# Variants of a minibinder against UniProt P40896

The target is the protein with UniProt accession P40896.

Target sequence: MLMPKSVALLRIRYTLEAALARGFTTVRDCGGAEGFLKAEIRQGSLNGPRLITCGHAISQTGGHGDLRSGALPASAFDSCSCHFGQVGVVADGVPECYKAAREEFRRGADFIKIMGGGGVASPTDKISNKQFCDDEIKALVDVANSYHTYVTAHAYTAEAIQNCIKLGVKGIEHGNLLDERTAELMAELGCYLTPTLVTYKVMGSDQFSAFLGPENSRKNTEVLYKGIDAMKIAQKKKVKICFGSDLLGPLYGYQTQEFRIRGKVQTTQEILLSATVTPAEMNGLGDKLGQIKPGFIADLLMMKSNPLDDITILDEPESNILFVMKEGRIY

Starting binder sequence: GDEVRIEIFIFSGYSPNLAELLKEALKLLKKEFGAELEVEIRVENGIIRLEVRIDSPEAERLREAILMLLFELIYALMEGDPEAIERALRELKELLDEL

Folding the sequences together gives this model.
Amino acid sequence: MLMPKSVALLRIRYTLEAALARGFTTVRDCGGAEGFLKAEIRQGSLNGPRLITCGHAISQTGGHGDLRSGALPASAFDSCSCHFGQVGVVADGVPECYKAAREEFRRGADFIKIMGGGGVASPTDKISNKQFCDDEIKALVDVANSYHTYVTAHAYTAEAIQNCIKLGVKGIEHGNLLDERTAELMAELGCYLTPTLVTYKVMGSDQFSAFLGPENSRKNTEVLYKGIDAMKIAQKKKVKICFGSDLLGPLYGYQTQEFRIRGKVQTTQEILLSATVTPAEMNGLGDKLGQIKPGFIADLLMMKSNPLDDITILDEPESNILFVMKEGRIY
Amino acid sequence: GDEVRIEIFIFSGYSPNLAELLKEALKLLKKEFGAELEVEIRVENGIIRLEVRIDSPEAERLREAILMLLFELIYALMEGDPEAIERALRELKELLDEL
Repeated sequence: MLMPKSVALLRIRYTLEAALARGFTTVRDCGGAEGFLKAEIRQGSLNGPRLITCGHAISQTGGHGDLRSGALPASAFDSCSCHFGQVGVVADGVPECYKAAREEFRRGADFIKIMGGGGVASPTDKISNKQFCDDEIKALVDVANSYHTYVTAHAYTAEAIQNCIKLGVKGIEHGNLLDERTAELMAELGCYLTPTLVTYKVMGSDQFSAFLGPENSRKNTEVLYKGIDAMKIAQKKKVKICFGSDLLGPLYGYQTQEFRIRGKVQTTQEILLSATVTPAEMNGLGDKLGQIKPGFIADLLMMKSNPLDDITILDEPESNILFVMKEGRIY
Repeated sequence: GDEVRIEIFIFSGYSPNLAELLKEALKLLKKEFGAELEVEIRVENGIIRLEVRIDSPEAERLREAILMLLFELIYALMEGDPEAIERALRELKELLDEL
């Protein structure tokens, strides 16, 4: 899914306004949303969710965030633009990792996103890949710690997850092949898991499976089947679970289906906490967001029906949300 | 009889200390409006259930405006801003006086 950066930027307004209308008053972006968008939303030039951003996801050469064709020379760089612009940057070796992470913070990032394992949609890796050397991951963690924030990592397999969290990575994106031992370790280390089940369901549907190609379709099928089991394991082992959708480009409108999918494995209270309290805590905002309390920021939804009785009403926001309040302003 | 009943649900997340804010809201509404506008507020696992009763069949035409001002009162209480609380209550009273 490639488009000129100018077209991607024009579509950002629509995407942000739609997410807010669906009730997402805060969104954490794991690649593509640059720091200038936060300033525009804060100033009121754009209507949208509060953004927590990493800027670009950091990848090794040939890793998940390296979206160049294997037929291109190493000097070729073509950004894979989504709704939020260029998704990733490449860094190899400790000095480049230091520089890449510092550059994202210079540009306004709140945290660092890395590719700690292989992906589904990337052209040159396998899901079984462990990505980055240990000293590279440690370098990225050291930079994030110096800015008093965290590193989160894309990782599917138990081995990749364990490697990341033992080196100080605080968050794991996806984690579809998580096992019980790894979940125990995540809970012991106070790590966060953000499953993103809807993206695999949508990308595997008849409507969208053509985007993947044969090898990526096989990778997607592998992770779709296992993701539900991994979430059950994480819940049982009391891993801190956040809400996420990982939808790209025109698929962003499906983001609320994650509520419905999670309804099959979590209680309504667990789902609501994963979308409010837990991510606020992960991002150092637990004393400001995620609750209705005096002194907290007024991010509120007024609903026609009780989501504790039926979580699927959150997958029907146009029918069920009366008002969205962000920072005290009704949208 | 002639009362209008409105049930809505307000959500932000799990809010274990919500009761203090709601007690203050109920006290202010009872003091200012008495039987003209009755609000029952319940908290269920961090979700506010509002049941609003208005002793006027014509209140239905102002339903959305009334709900918006109640939403703004909750905001004013979260901010702890006495002027915003008074403004929200005054605007709600002015709206109900039109009935």

Nothing here is measured: all structures and binding outcomes are computed predictions.

## The second helix and the loop after the first strand

Trial 1 makes Leu67Trp in the binder's second helix. In the prediction, this variant looks like a worse binder than the running best, the starting design. Leu67 only grazes target Met302 and Phe323, and the tryptophan variant cannot be placed reliably on the target. The large indole may not fit here, but there are no new contacts to confirm this. Leu67 stays.

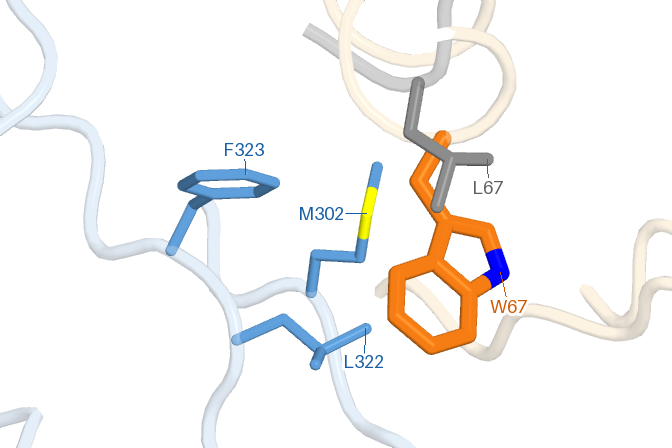
Leu67Trp, with the old side chain in gray, the new one in orange, and target Met302, Leu322 and Phe323 in blue. Here and below, any dashes link polar atoms that lie close in one sampled model; a bond that most other predictions lack is treated as absent in the text.

Trial 2 makes Tyr14Thr in the loop after the binder's first strand. Predicted binding trails that of the running best. Tyr14 rests against target Leu273, whereas the small, polar threonine only brushes target Leu273, Gln291 and Ile292. New packing by binder Leu67 and Ile74 apparently does not make up for the lost hydrophobic contact, and the mutation is dropped.

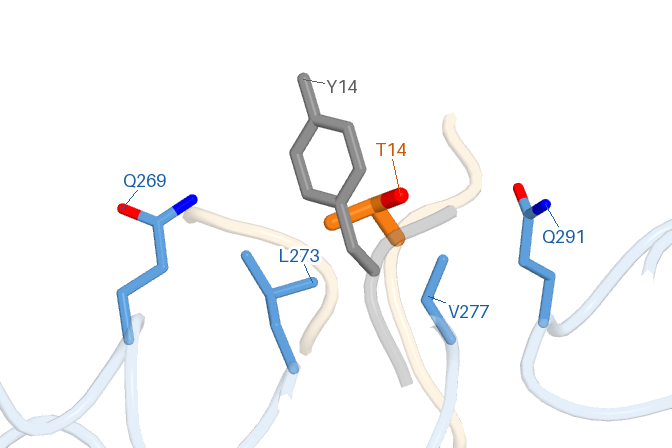
Tyr14Thr with target Gln269, Leu273, Val277 and Gln291.

Trial 3 makes Tyr14Gln at the same position. The modelled strength of binding stays about the same. Glutamine reaches target Leu273, Val277 and Gln291, and its backbone hydrogen-bonds to the backbones of target Gly290 and Ile292. Next door, however, binder Ser15 loses both its hydrogen bond and its packing with Ile292. Gains and losses seem to cancel, and the running best is unchanged.

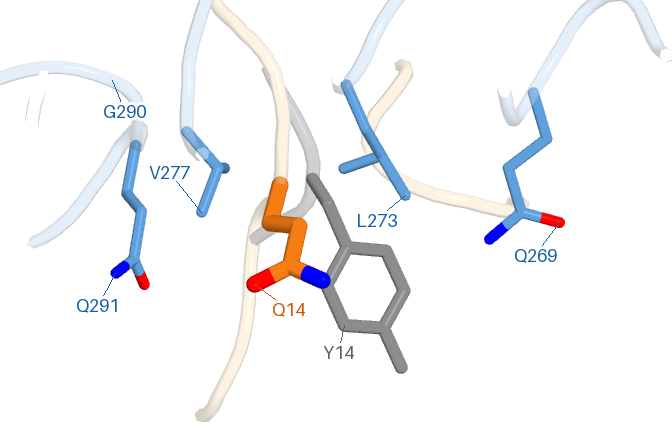
Tyr14Gln with target Leu273, Val277, Gly290 and Gln291.

Trial 4 makes Tyr14Val. As modelled, this variant looks like a slightly better binder than the running best. Valine keeps the contact with target Leu273, and binder Ser15 adds one with target Gln291. Valine has nearly the shape of threonine, with a methyl in place of the hydroxyl, so comparing the two suggests that nonpolar contact with Leu273 helps in this arrangement of the loop. Tyr14Val is carried forward.

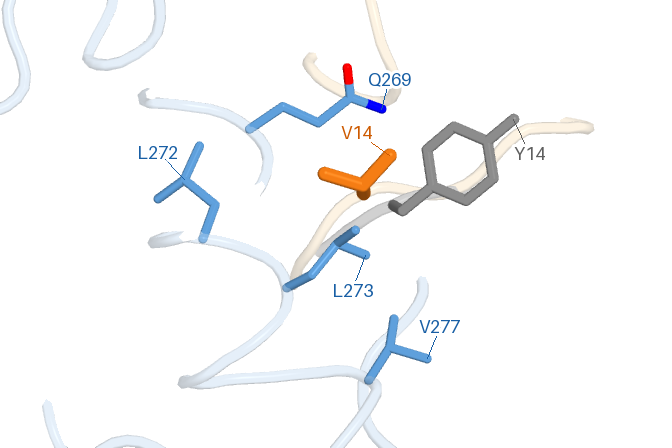
Tyr14Val with target Gln269, Leu272, Leu273 and Val277.

## The first strand and its exit

Trial 5 makes Ser12Glu, where the binder's first strand runs into the loop. Computed binding falls behind that of the running best. Ser12 touches target Ile292 and hydrogen-bonds to the backbone of target Asp299. Glutamate lies against target Thr276, Gln291 and Ile292 but lacks that bond. The strand also suffers: binder Phe11 loses its backbone hydrogen bond with target Leu301, and binder Ile10 shifts off target Met302. The longer, charged side chain may disturb the pairing of the strands. Ser12 stays.

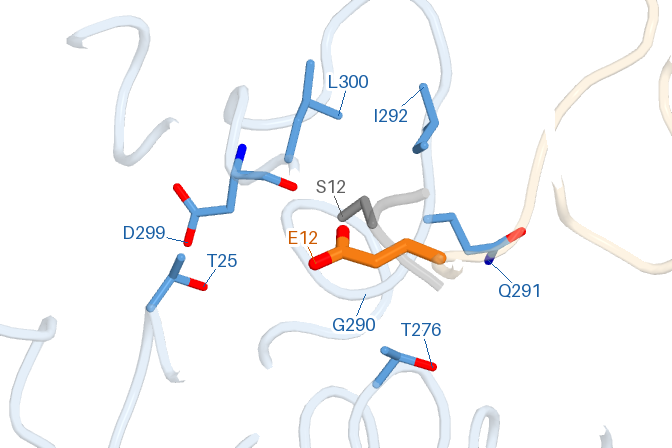
Ser12Glu with target Thr276, Gln291, Ile292 and Asp299.

Trial 6 makes Phe9Gln in the first strand. The predicted strength of binding shrinks. Phe9 pairs its backbone with target Met303 and lies along target Lys304, Ser305 and Asn306. Glutamine keeps the pairing and adds a hydrogen bond to the Asn306 backbone, but gives up Lys304. Further along, the bonds from binder Phe11 to target Leu301 and from binder Ser12 to target Asp299 disappear. A flat ring may seat the strand better than a flexible amide does. The mutation is dropped.

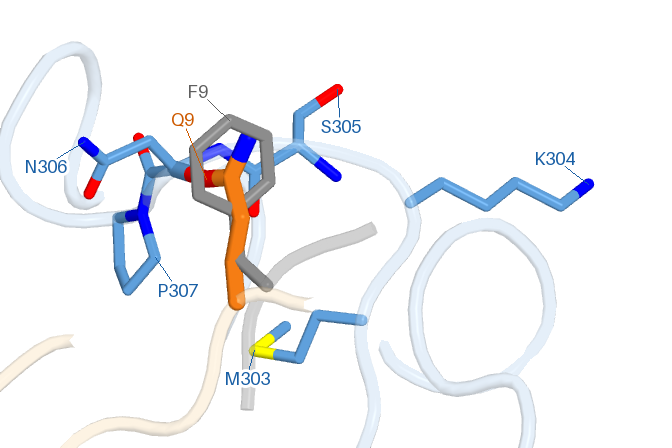
Phe9Gln with target Met303, Lys304, Ser305, Asn306 and Pro307.

Trial 7 makes Ser12Leu. In the prediction, this variant looks like a worse binder than the running best. No dependable bound structure emerges, so what replaces serine's contacts with target Ile292 and Asp299 is unknown. Taken with glutamate, the result hints that long side chains suit this position poorly, whether charged or hydrophobic. Serine is kept.

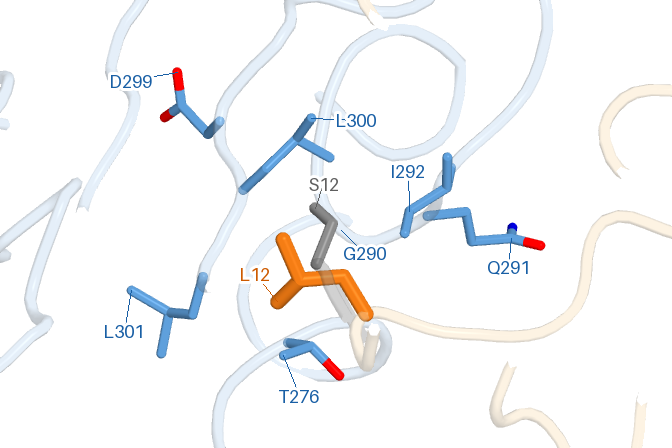
Ser12Leu with target Thr276, Ile292, Asp299 and Leu300.

Trial 8 makes Ser12Pro. Predicted binding surpasses that of the running best. Proline gives up serine's hydrogen bond to target Asp299 but nestles among target Thr276, Gly290, Gln291, Ile292 and Leu300. Binder Gly13 and Ser15 both gain backbone-to-backbone hydrogen bonds with Ile292, and binder Val14 moves onto that residue from target Leu273. The compact ring probably fills the site while restraining the loop in a shape that matches the target's backbone, which glutamate and leucine would not do. Ser12Pro is carried forward.

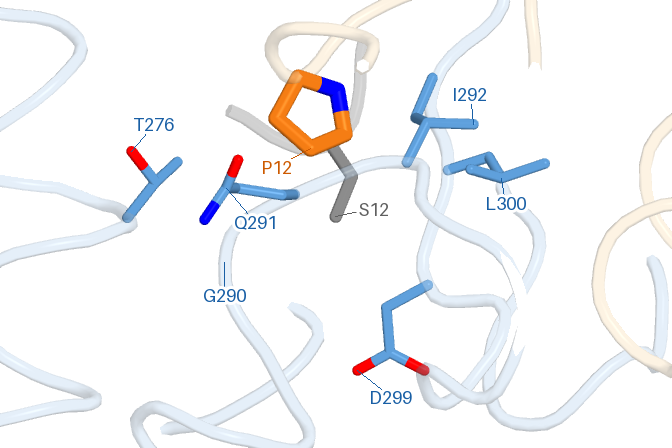
Ser12Pro with target Thr276, Gly290, Gln291, Ile292 and Leu300.

Trial 9 makes Phe9Leu. The computed strength of binding shrinks sharply. Phenylalanine covers target Lys304 through Asn306, while the leucine variant has no trustworthy placement from which to read contacts. Since leucine is also nonpolar, hydrophobicity alone seems insufficient here, and the aromatic face may be what counts. Phe9 stays.

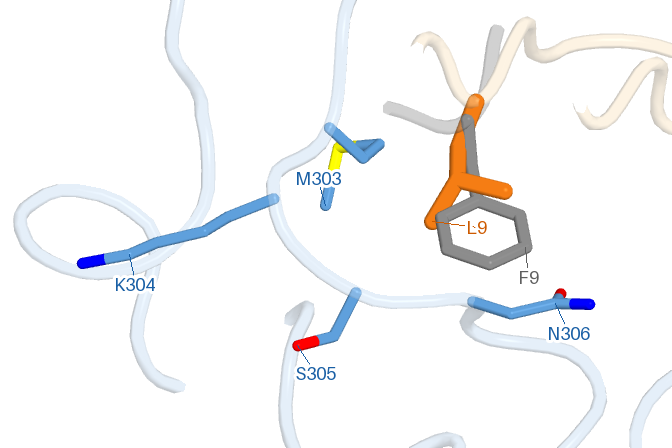
Phe9Leu with target Met303, Lys304, Ser305 and Asn306.

Trial 10 combines Phe9Tyr with Asn17Glu in the binder's first helix. As modelled, this variant looks like a far better binder than the running best. Tyrosine keeps phenylalanine's backbone bond to target Met303 and its packing along target Lys304, Ser305 and Asn306. Glu17 settles against target Pro294, which asparagine scarcely reaches. A hydroxyl-bearing ring may suit the polar target loop, and glutamate's extra methylene may supply the reach to Pro294. These modest contact changes do not explain the size of the gain, and neither mutation can be credited alone. Both are carried forward.

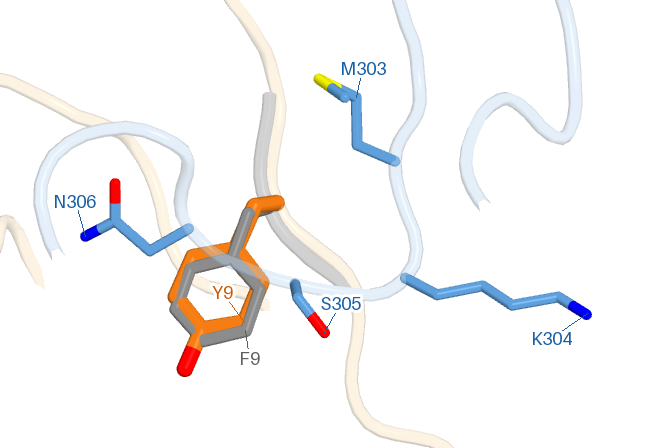
Phe9Tyr with target Met303, Lys304, Ser305 and Asn306.

## Across the loop, strand and second helix

Trial 11 makes Gly13Ile in the loop. Predicted binding resembles that of the running best. Isoleucine preserves glycine's backbone bond with target Ile292 and adds packing against target Leu273, while binder Ser15 gains a hydrogen bond to the Ile292 backbone. The extra contacts bring no clear benefit, suggesting that this position contributes mainly through its backbone. Gly13 stays.

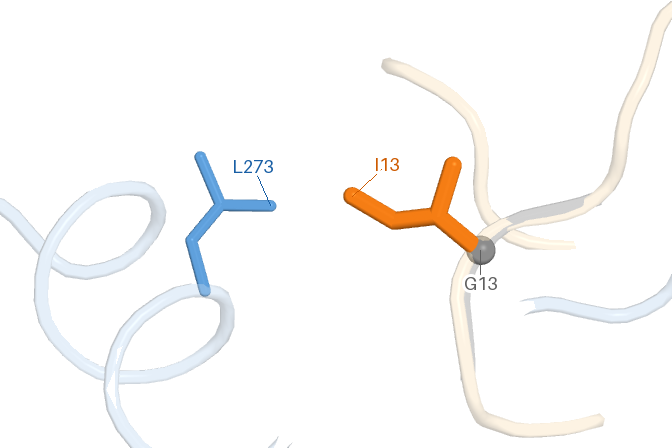
Gly13Ile with target Leu273.

Trial 12 combines Val14Phe in the loop with Met68Phe in the second helix. The modelled strength of binding drops steeply. Val14 sits against target Ile292, but Phe14 only skims target Gln291, Ile292 and Lys293. Phe68 meets target Phe323 and Ile330, as methionine does. Elsewhere, despite some new contacts, binder Ile10, Phe11 and Pro12 lose their packing with target Ile292, Thr276 and Gly290, respectively. The bulky ring at position 14 may unsettle the loop, though the two mutations' effects cannot be separated. Neither is kept.

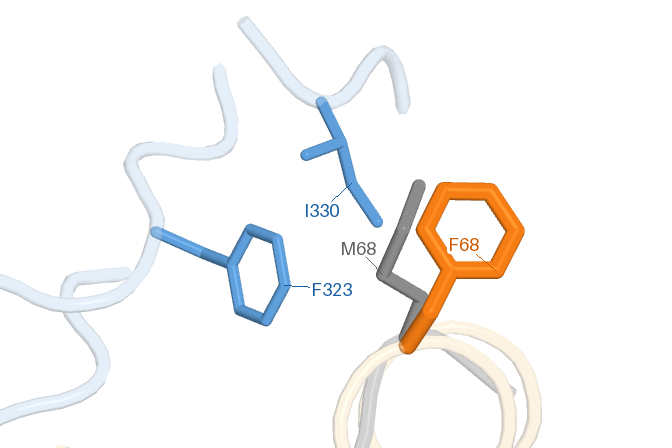
Met68Phe with target Phe323 and Ile330.

Trial 13 combines Tyr9Phe and Pro12Ser, restoring two starting residues. In the prediction, this variant looks like a far worse binder than the running best. Serine leaves proline's site by target Ile292 and Leu300 and instead hydrogen-bonds to target Thr276 and the backbones of target Leu272 and Leu273. Phe9 still lies along target Ser305 and Asn306, but the backbone bonds from binder positions 9, 11 and 13 to target Met303, Leu301 and Ile292 are lost. The strand appears to slip out of its pairing. This fits the benefit of proline in trial 8, although the share due to Tyr9Phe is unknown. Both mutations are dropped.

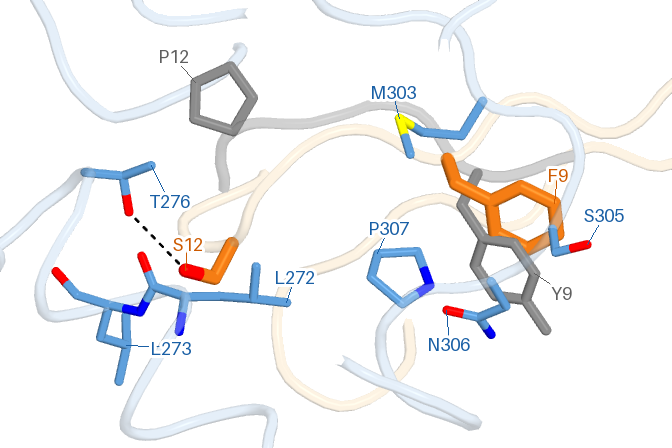
Pro12Ser and Tyr9Phe, with the old binder laid onto the new pose, beside target Leu272, Leu273, Thr276, Met303 and Asn306.

Trial 14 makes Ile74Val in the second helix. Computed binding is close to that of the running best. Both side chains contact target Leu300, so the extra carbon of isoleucine seems dispensable. Binder Phe11 trades target Leu272 and Thr276 for Met303 and Asn306, with no evident net effect. Ile74 stays.

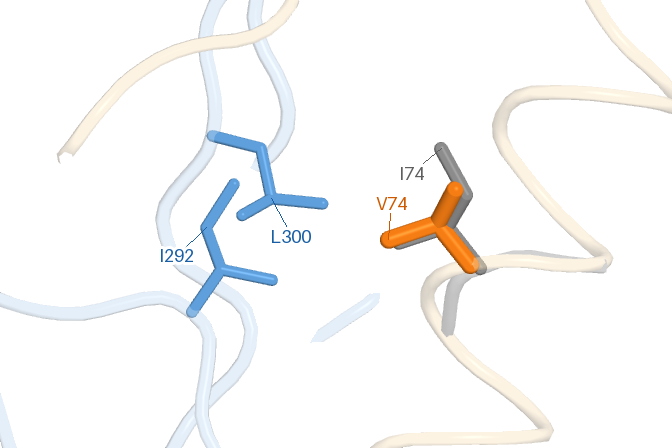
Ile74Val with target Ile292 and Leu300.

## The whole interface

The best design overall comes from trial 10 and carries Phe9Tyr, Ser12Pro, Tyr14Val and Asn17Glu. It is predicted to bind far better than the starting design, and its interface is modelled with confidence.

Final binder sequence: GDEVRIEIYIFPGVSPELAELLKEALKLLKKEFGAELEVEIRVENGIIRLEVRIDSPEAERLREAILMLLFELIYALMEGDPEAIERALRELKELLDEL

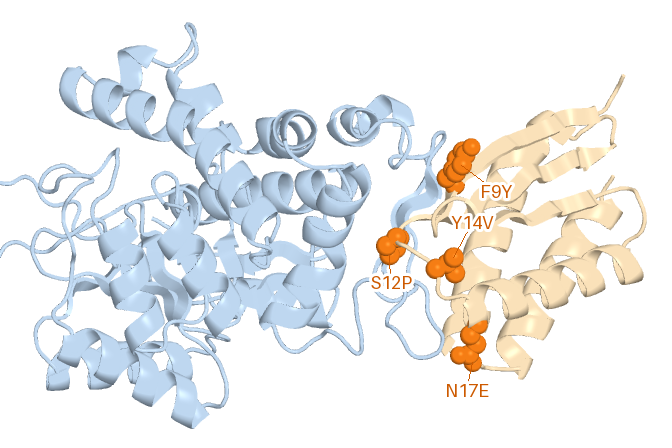
The final complex, with the target in pale blue, the binder in pale orange and the side chains that differ from the start as orange spheres.

The predictions favor a binder that pairs its backbone with the target's: positions 9 and 11 with target Met303 and Leu301, then positions 13 and 15 with target Ile292. They favor an aromatic ring at binder position 9, proline at 12 and, more mildly, a small nonpolar side chain at 14. Tyrosine at 9 with glutamate at 17 is the best combination tried, while position 13 accepts either glycine or isoleucine.

The favored design also covers the target's hydrophobic strand residues, including Leu300, Met302, Phe323 and Met325, with binder Leu67, Met68, Phe71, Ile74, Tyr75 and Met78. Most of these are not varied alone, so their role is inferred from contacts; at 74, valine serves about as well as isoleucine.

The predictions disfavor tryptophan at binder position 67, glutamine or leucine at 9, glutamate or leucine at 12, threonine at 14, and phenylalanines at 14 and 68 together. In this series, new side-chain contacts do not make up for lost backbone pairing along the strand.